Changing a minibinder against a Seleniivibrio STAS domain protein

The target is a STAS domain-containing protein from Seleniivibrio, possibly just one domain of it: MEVKELKNKIKVTFPAESEIFMAEEFLSLFGEISFGGKELEADFSKVTSMDTVFLQIALSLFKTARAEGSKITLKSCEQLDKLTDIYGLPIQDAVGGN

The starting binder is a 65-residue miniprotein: SEFEMYKSAAEIFAKRYEKTGDDDLADIYKEALEEVKGMSDEEAIKVLQEAFIKVSKILLKKLAQ

Folding the sequences together gives this model.
Amino acid sequence: MEVKELKNKIKVTFPAESEIFMAEEFLSLFGEISFGGKELEADFSKVTSMDTVFLQIALSLFKTARAEGSKITLKSCEQLDKLTDIYGLPIQDAVGGN
Amino acid sequence: SEFEMYKSAAEIFAKRYEKTGDDDLADIYKEALEEVKGMSDEEAIKVLQEAFIKVSKILLKKLAQ
Repeated sequence: MEVKELKNKIKVTFPAESEIFMAEEFLSLFGEISFGGKELEADFSKVTSMDTVFLQIALSLFKTARAEGSKITLKSCEQLDKLTDIYGLPIQDAVGGN
Repeated sequence: SEFEMYKSAAEIFAKRYEKTGDDDLADIYKEALEEVKGMSDEEAIKVLQEAFIKVSKILLKKLAQ
């Protein structure tokens, strides 16, 4: 997982294998992010596998960003869309609404 | 071990949600962490995975509102 702080956004790029063995690194980095109202760009475009722990990590990231007043831009992937469809709620509804 | 990875993640999220005042979410993880005591690793991982799914469903609903 990579976190880039840009002038007006924070870009979070999820790894191809977004699974439990990567979670400790992500949880450590996640605790250090301060959005400060900057846009969150959440990029899952490289993801080829994803488990329920990383789904929870992604949703917790969105919750934190929204609580800090950030807009969320989502670059989704098939795996993320499939997981959220199983729960009956498209991820755009979870991040969207502006 | 795989169990230890799931357990550590659940512990981290329980503490995080306590700090943010999301006690309903934190309690889901805390109950799962207590339930898994004395279980085999295989059964304990299933319980923790179910807790992650349950919290994710709640978060999806909250974020959609």

All structures and binding effects here are computed predictions, not measurements.

Q: What is the expected effect of leucine in place of the binder's Tyr6 and alanine in place of its Leu63? Tyr6 rests on target Ile20 and Val53, while Leu63 lies against target Phe62, Lys63, Arg66 and Ala94.

A: Binding is expected to fall sharply, and no reliable pose emerges. Shrinking both side chains may loosen both ends of the interface. The starting design remains the parent, the design to beat, and changes carry forward only when they improve on it.

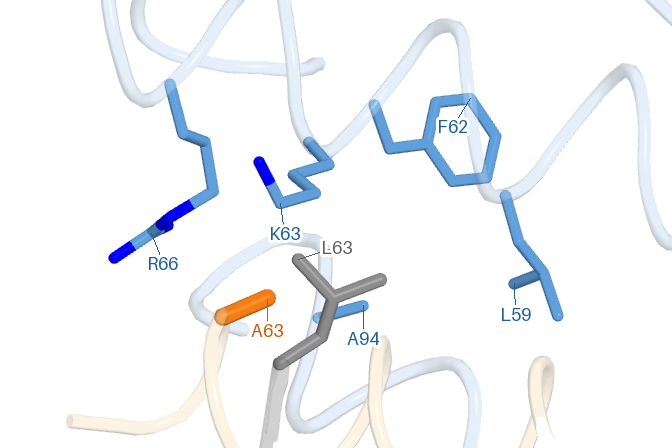
Alanine replaces Leu63 near target Phe62 and Arg66, with the old side chain gray, the new one orange and target residues blue. Each close-up shows one of several predicted models, with close polar atoms joined by dashes; some don't hold up in repeat predictions, and the text doesn't count them.

Q: Are leucine in place of Arg16 and glutamate in place of Tyr17 expected to increase affinity? Arg16 touches target Phe30 and hydrogen-bonds to Thr64; Tyr17 bonds to target Gln56 and Ser60.

A: No, a large decrease is expected. Leucine keeps Phe30, and glutamate keeps Ser60 while pairing with target Lys63. That salt bridge apparently cannot repay the lost bonds to Thr64 and Gln56.

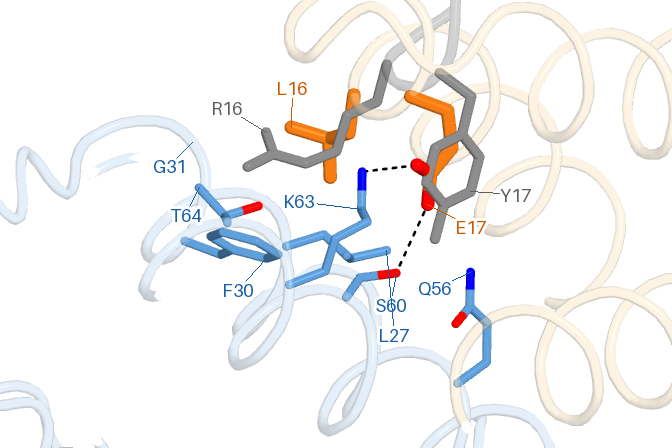
Leucine and glutamate replace Arg16 and Tyr17 near target Phe30, Ser60 and Lys63.

Q: How would valine in place of Phe13, histidine in place of Tyr29 and aspartate in place of Leu63 change engagement? Phe13 covers target Leu27, Gln56 and Ile57, Tyr29 bonds to target Gln56, and Leu63 sits by target Phe62.

A: Predicted engagement weakens greatly, leaving the pose uncertain. Putting a charge against a largely nonpolar patch is one plausible cause.

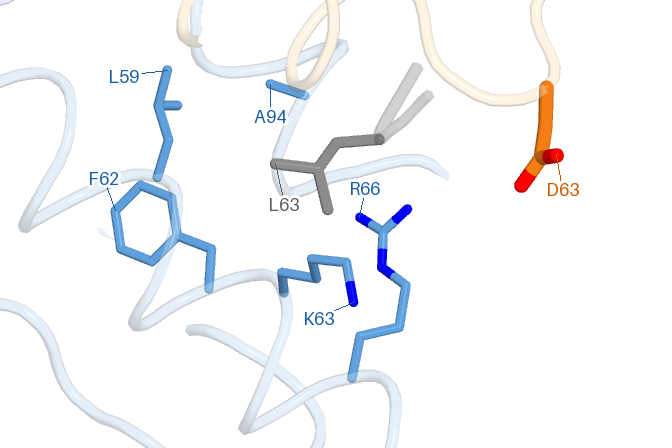
Aspartate replaces Leu63 near target Phe62 and Arg66, with the candidate overlaid on the parent's pose.

Q: Is a candidate with leucine in place of Ile12 and phenylalanine in place of Leu63 a stronger binder? Ile12 touches target Leu27, and Leu63 occupies the target's Phe62 patch.

A: No, it is predicted to be weaker. Both keep their partners, with leucine adding target Glu24 and phenylalanine adding target Val95. The binder's Arg16 and Ala64 lose contacts, so the new shapes may disturb the fit elsewhere.

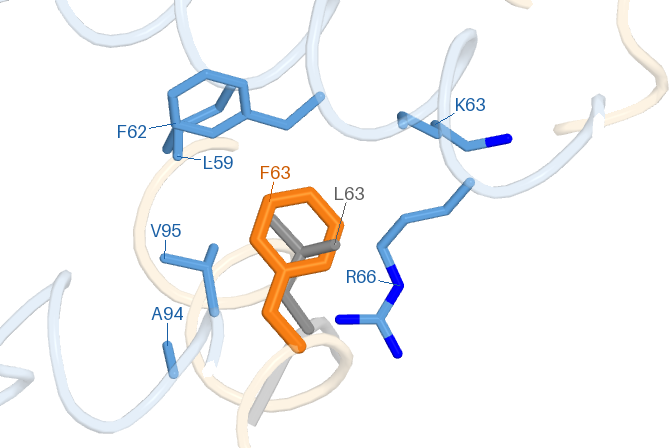
Phenylalanine replaces Leu63 near target Phe62, Ala94 and Val95.

Q: Say whether tryptophan in place of Met5, threonine in place of Arg16 and valine in place of Asp22 raise binding. Met5 meets target Ile20 and Phe21, Arg16 meets target Phe30 and Thr64, and Asp22, in a loop, pairs with target Lys63.

A: They don't; predicted binding drops steeply, with no dependable pose. Valine cannot form a salt bridge, and the other changes may add problems of bulk and reach.

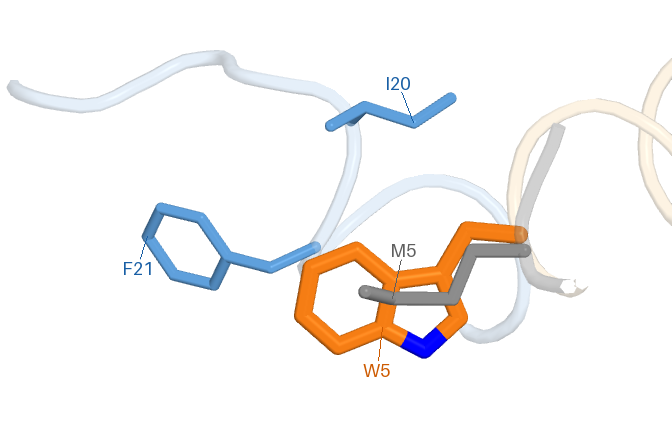
Tryptophan replaces Met5 near target Ile20 and Phe21.

Q: Will glutamate in place of both Asp22 and Leu59, with lysine in place of Leu63, let the binder engage more strongly? All three originals contact target Lys63; the leucines also touch target Leu59 and Phe62, respectively.

A: No, much less strongly in the prediction, which settles on no clear pose. Charged replacements probably spoil the third helix's hydrophobic face.

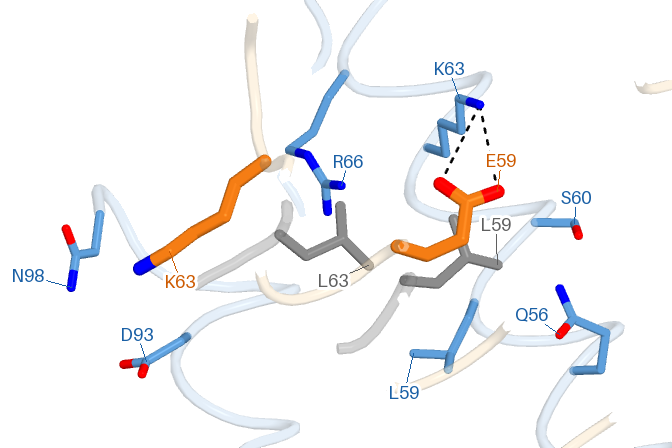
Lysine and glutamate replace Leu63 and Leu59 near target Leu59, Lys63 and Arg66.

Q: What should we expect from glutamine in place of Tyr17, glutamate in place of Thr20 and leucine in place of Ile53? Tyr17 bonds to target Gln56 and Ser60, Thr20 grazes target Lys63, and Ile53 meets target Thr52 and Tyr87.

A: Binding is expected to diminish. Glutamine and glutamate both engage Lys63, but the tyrosine's bonds and the Thr52 contact disappear, which may outweigh the gain.

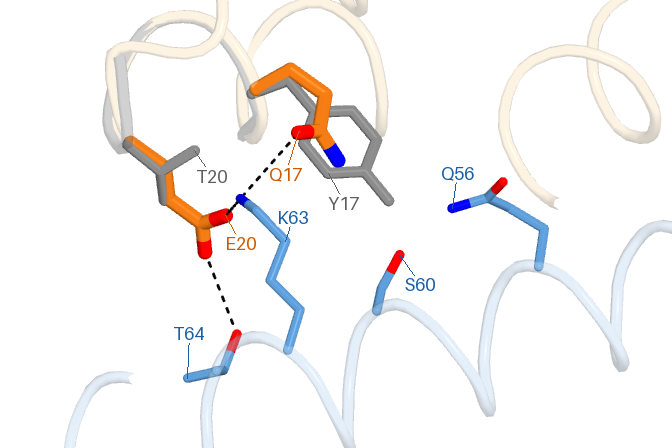
Glutamine and glutamate replace Tyr17 and Thr20 near target Ser60 and Lys63.

Q: Is affinity expected to rise with alanine in place of Leu60 and arginine in place of both Lys61 and Ala64? Leu60 contacts target Leu59, Thr84, Tyr87 and Leu89; Lys61 brushes target Leu89; Ala64 touches target Asp93.

A: No, a decrease is expected. Arg64 finds target Pro90 and Ala94, but Arg61 has no lasting partner and alanine keeps only Leu89, probably leaving a hydrophobic hollow underfilled.

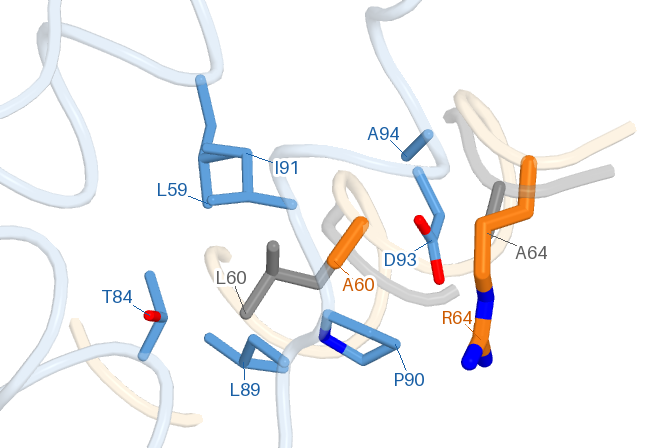
Alanine and arginine replace Leu60 and Ala64 near target Leu89, Pro90 and Ala94.

Q: How would histidine in place of Tyr6, methionine in place of Arg16 and proline in place of Leu63 alter engagement? The originals meet target Ile20 and Val53, Phe30 and Thr64, and the Phe62 patch, respectively.

A: Modelled engagement weakens greatly. Histidine keeps only Ile20, methionine just skims target Ser60, and proline loses the patch. Proline may also distort the helix's end.

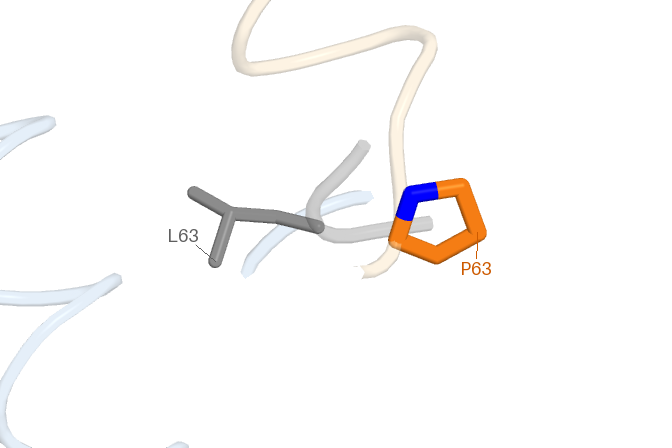
Proline replaces Leu63, with the parent overlaid on the new pose and no target residue close enough to draw.

Q: Do glutamate in place of Tyr6, leucine in place of Ile12 and serine in place of Lys61 make a stronger binder? The originals touch target Ile20 and Val53, Leu27, and, faintly, Leu89, respectively.

A: No, a weaker one is predicted. Leucine keeps Leu27, serine has no stable contact, and glutamate loses Val53. The tyrosine ring likely suits that nonpolar surface better.

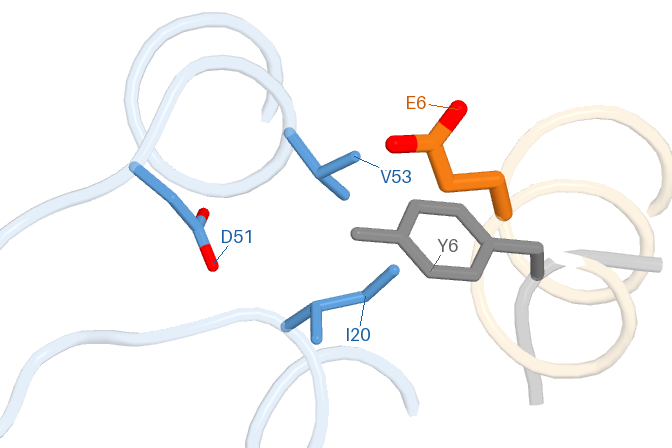
Glutamate replaces Tyr6 near target Ile20, Asp51 and Val53.

Q: Say whether serine in place of Arg16, valine in place of Thr20 and arginine in place of Lys57 raise binding. Arg16 reaches target Phe30 and Thr64, Thr20 grazes target Lys63, and Lys57 leans on target Tyr87.

A: They don't; they lower predicted binding. The new arginine bonds to Tyr87's backbone and touches target Leu89, but serine and valine hold nothing steadily. Position 16 seems to need arginine's reach and polar tip.

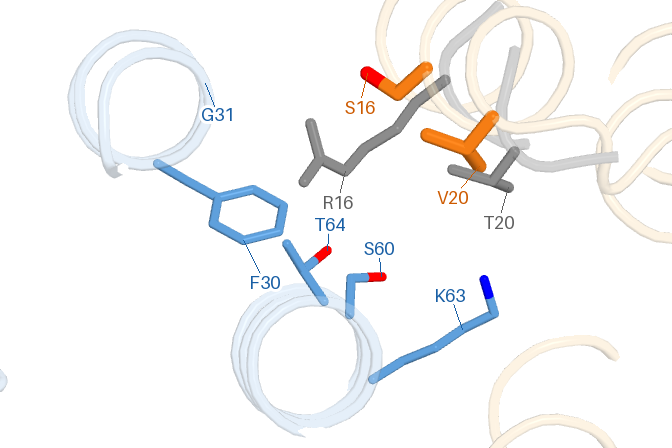
Serine and valine replace Arg16 and Thr20 near target Phe30, Lys63 and Thr64.

Q: Will valine in place of Ala9, leucine in place of Phe13 and glutamate in place of Thr20 give stronger engagement? Ala9 lightly touches target Ile20, Leu27 and Val53; Phe13 covers target Leu27, Gln56 and Ile57; Thr20 grazes target Lys63.

A: Yes, stronger engagement is predicted, and this becomes the parent. Valine settles against Ile20 and Leu27, leucine keeps Gln56, and glutamate pairs with Lys63 and bonds to target Thr64. The binder's Ser8 also bonds to target Glu24. Redistributed bulk and added polar links may both help, this time with Tyr17 intact.

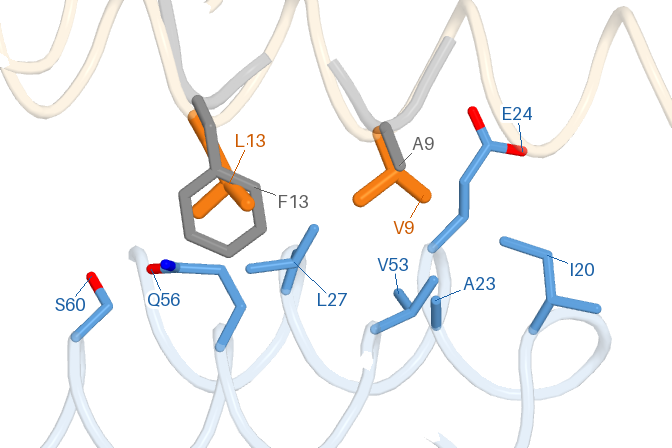
Leucine and valine replace Phe13 and Ala9 near target Ile20, Leu27 and Gln56.

Q: What is the expected effect of isoleucine in place of Val9, tryptophan in place of Tyr17 and alanine in place of Ser56? Val9 meets target Ile20 and Leu27, Tyr17 bonds to target Gln56 and touches Ser60, and Ser56 skims target Leu55, Gln56 and Leu59.

A: Binding is expected to diminish. Isoleucine trades Leu27 for target Ala23 and Glu24, and alanine nestles against Leu55 and Gln56. Tryptophan loses the Gln56 bond and the binder's Glu20 loses its salt bridge, possibly outweighing the added packing.

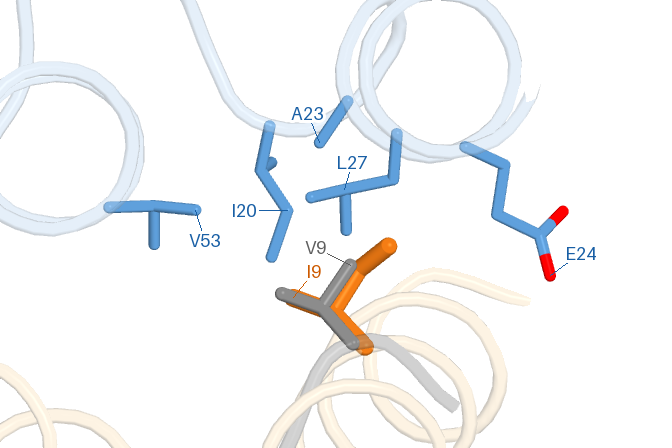
Isoleucine replaces Val9 near target Ile20, Ala23 and Glu24.

Q: Are threonine in place of Ala26 and valine in place of Phe52 expected to increase affinity? Ala26 has no regular target partner, while Phe52 rests on target Val53 and Gln56.

A: Yes, an increase is expected, and both changes pass into the new parent. Threonine stays off the target, and valine meets target Thr52 and Val53. The binder's Leu59 and Lys62 gain contacts with target Ser60 and Lys63, suggesting that less bulk lets the third helix seat better, though threonine could contribute indirectly.

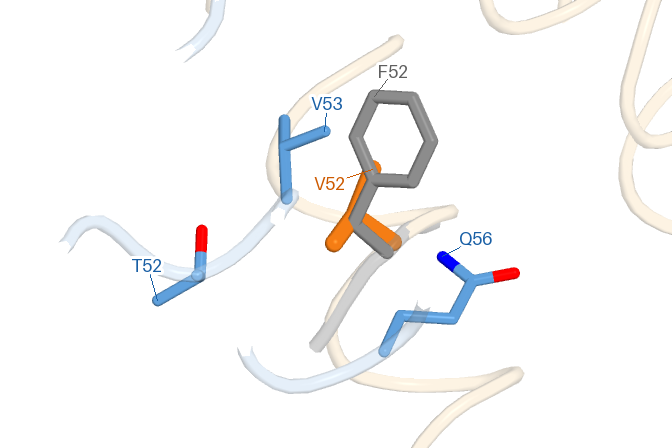
Valine replaces Phe52 near target Thr52, Val53 and Gln56.

Q: How would leucine in place of Glu2 and threonine in place of Ser8 change engagement? Glu2 makes no consistent contact, and Ser8 bonds to target Glu24.

A: Predicted engagement is essentially unchanged, so the parent stays. Leucine brushes target Ile20, and threonine touches Glu24 without the bond. This edge of the interface seems tolerant.

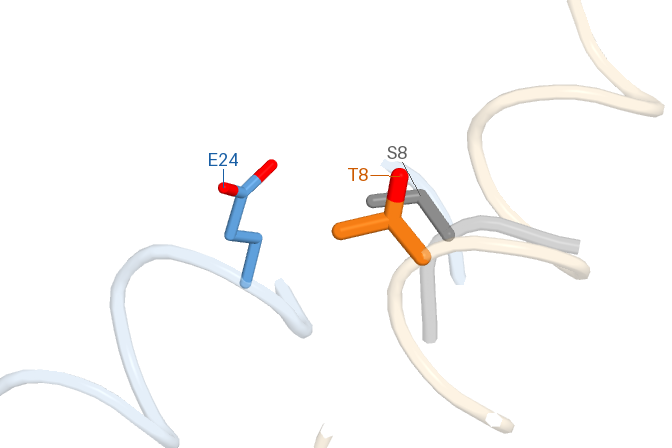
Threonine replaces Ser8 beside target Glu24.

Q: Is a candidate with glutamate in place of Tyr17 and methionine in place of Ile53 stronger than the parent? Tyr17 engages target Gln56 and Ser60, and Ile53 rests on target Tyr87.

A: No, it is predicted to be weaker. Glutamate again links to Ser60 and target Lys63, while methionine only skims Tyr87 and target Thr52. Every Tyr17 replacement tried loses the Gln56 bond, which suggests that it matters.

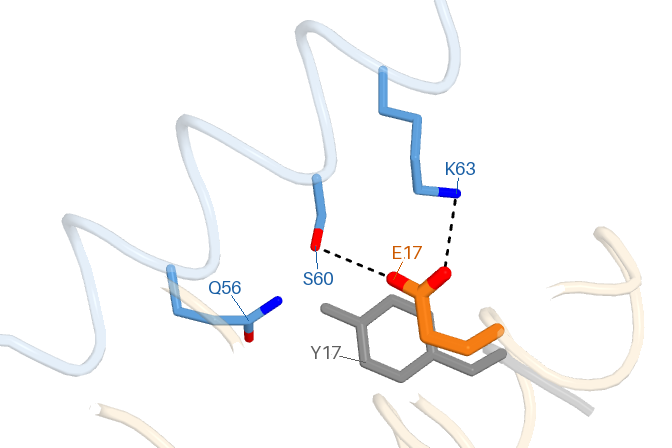
Glutamate replaces Tyr17 near target Gln56, Ser60 and Lys63.

Q: Say whether phenylalanine in place of Met5, leucine in place of Val9 and serine in place of Val52 raise binding. Met5 touches target Ile20 and Phe21, Val9 target Ile20 and Ala23, and Val52 target Thr52 and Val53.

A: They don't; predicted binding falls far. All keep their partners, and serine adds bonds to target Gln56 and Thr52's backbone. However, the binder's Ser8, Ile12 and Tyr17 lose contacts, so extra bulk may displace the first helix.

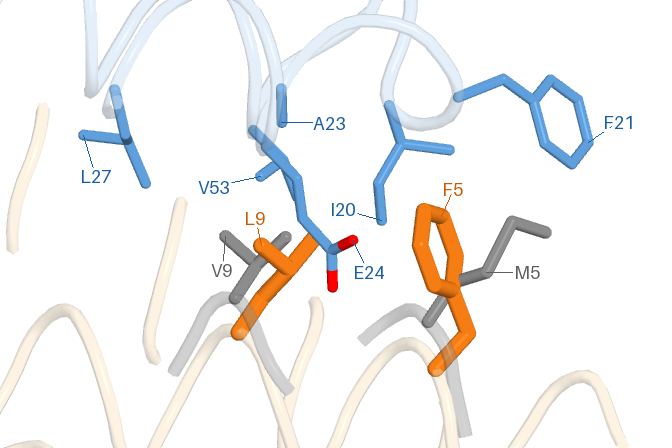
Leucine and phenylalanine replace Val9 and Met5 near target Ile20, Phe21 and Ala23.

Q: Will glutamine in place of Glu20 and isoleucine in place of Val55 let the binder engage more strongly? Glu20 pairs with target Lys63 and bonds to Thr64; Val55 touches target Gln56.

A: No, about as strongly in the prediction, and the parent stays. Glutamine keeps Thr64 and isoleucine keeps Gln56, so this particular salt bridge appears dispensable.

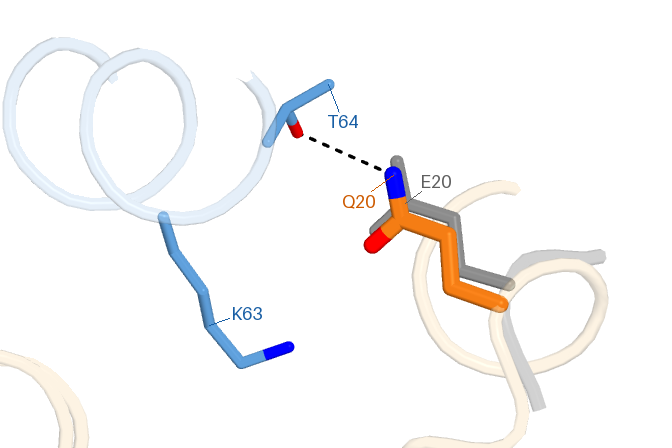
Glutamine replaces Glu20 near target Lys63 and Thr64.

Q: What is the expected effect of isoleucine in place of Glu20 and asparagine in place of Asp22? Both originals pair with target Lys63, and Glu20 also bonds to target Thr64.

A: Binding is expected to diminish greatly. Isoleucine finds no steady partner, and asparagine hardly reaches Lys63. Losing both salt bridges along with the Thr64 bond is the likely cause.

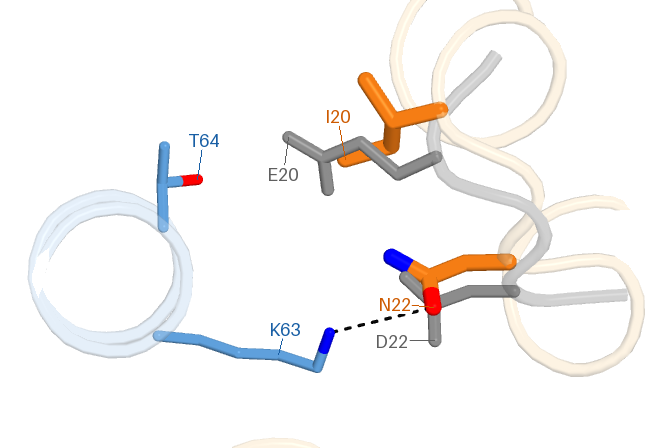
Isoleucine and asparagine replace Glu20 and Asp22 near target Lys63 and Thr64.

The best design carries Val9, Leu13, Glu20, Thr26 and Val52, and is predicted to bind far better than the start, with a confidently modelled interface: SEFEMYKSVAEILAKRYEKEGDDDLTDIYKEALEEVKGMSDEEAIKVLQEAVIKVSKILLKKLAQ

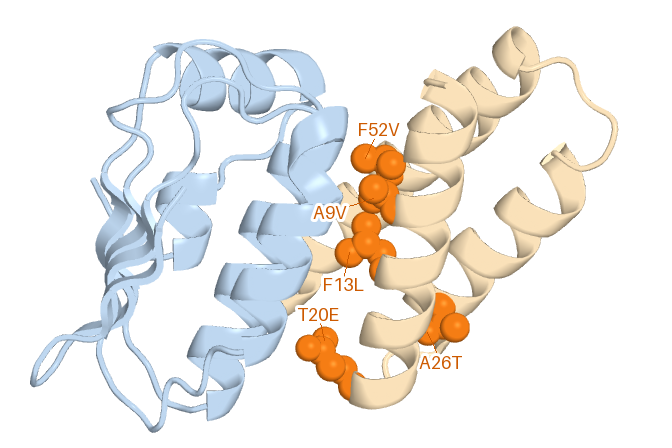
The final complex shows the target in pale blue, the binder in pale orange and the changed side chains as orange spheres.

Since every candidate combines changes, lessons about single positions are inferences. The predictions favor a well-fitted hydrophobic face on the binder's first helix, with Met5, Tyr6, Val9, Ile12 and Leu13 covering the target surface around Ile20, Phe21 and Leu27. On the third helix they favor compact Val52 against target Thr52 and Val53, Ile53 against target Tyr87, and leucines at 59, 60 and 63 across target Leu59, Phe62 and Leu89.

Between these faces, the predictions favor specific polar partners: Arg16 reaching target Phe30, Tyr17 and Tyr29 bonding to target Gln56, glutamate or glutamine at binder position 20 for target Thr64, and Asp22 for target Lys63. They disfavor charging or truncating the third helix's leucines, adding bulk at Met5 or Val9, trading Tyr17 for a salt bridge, and leaving target Lys63 without an acidic partner.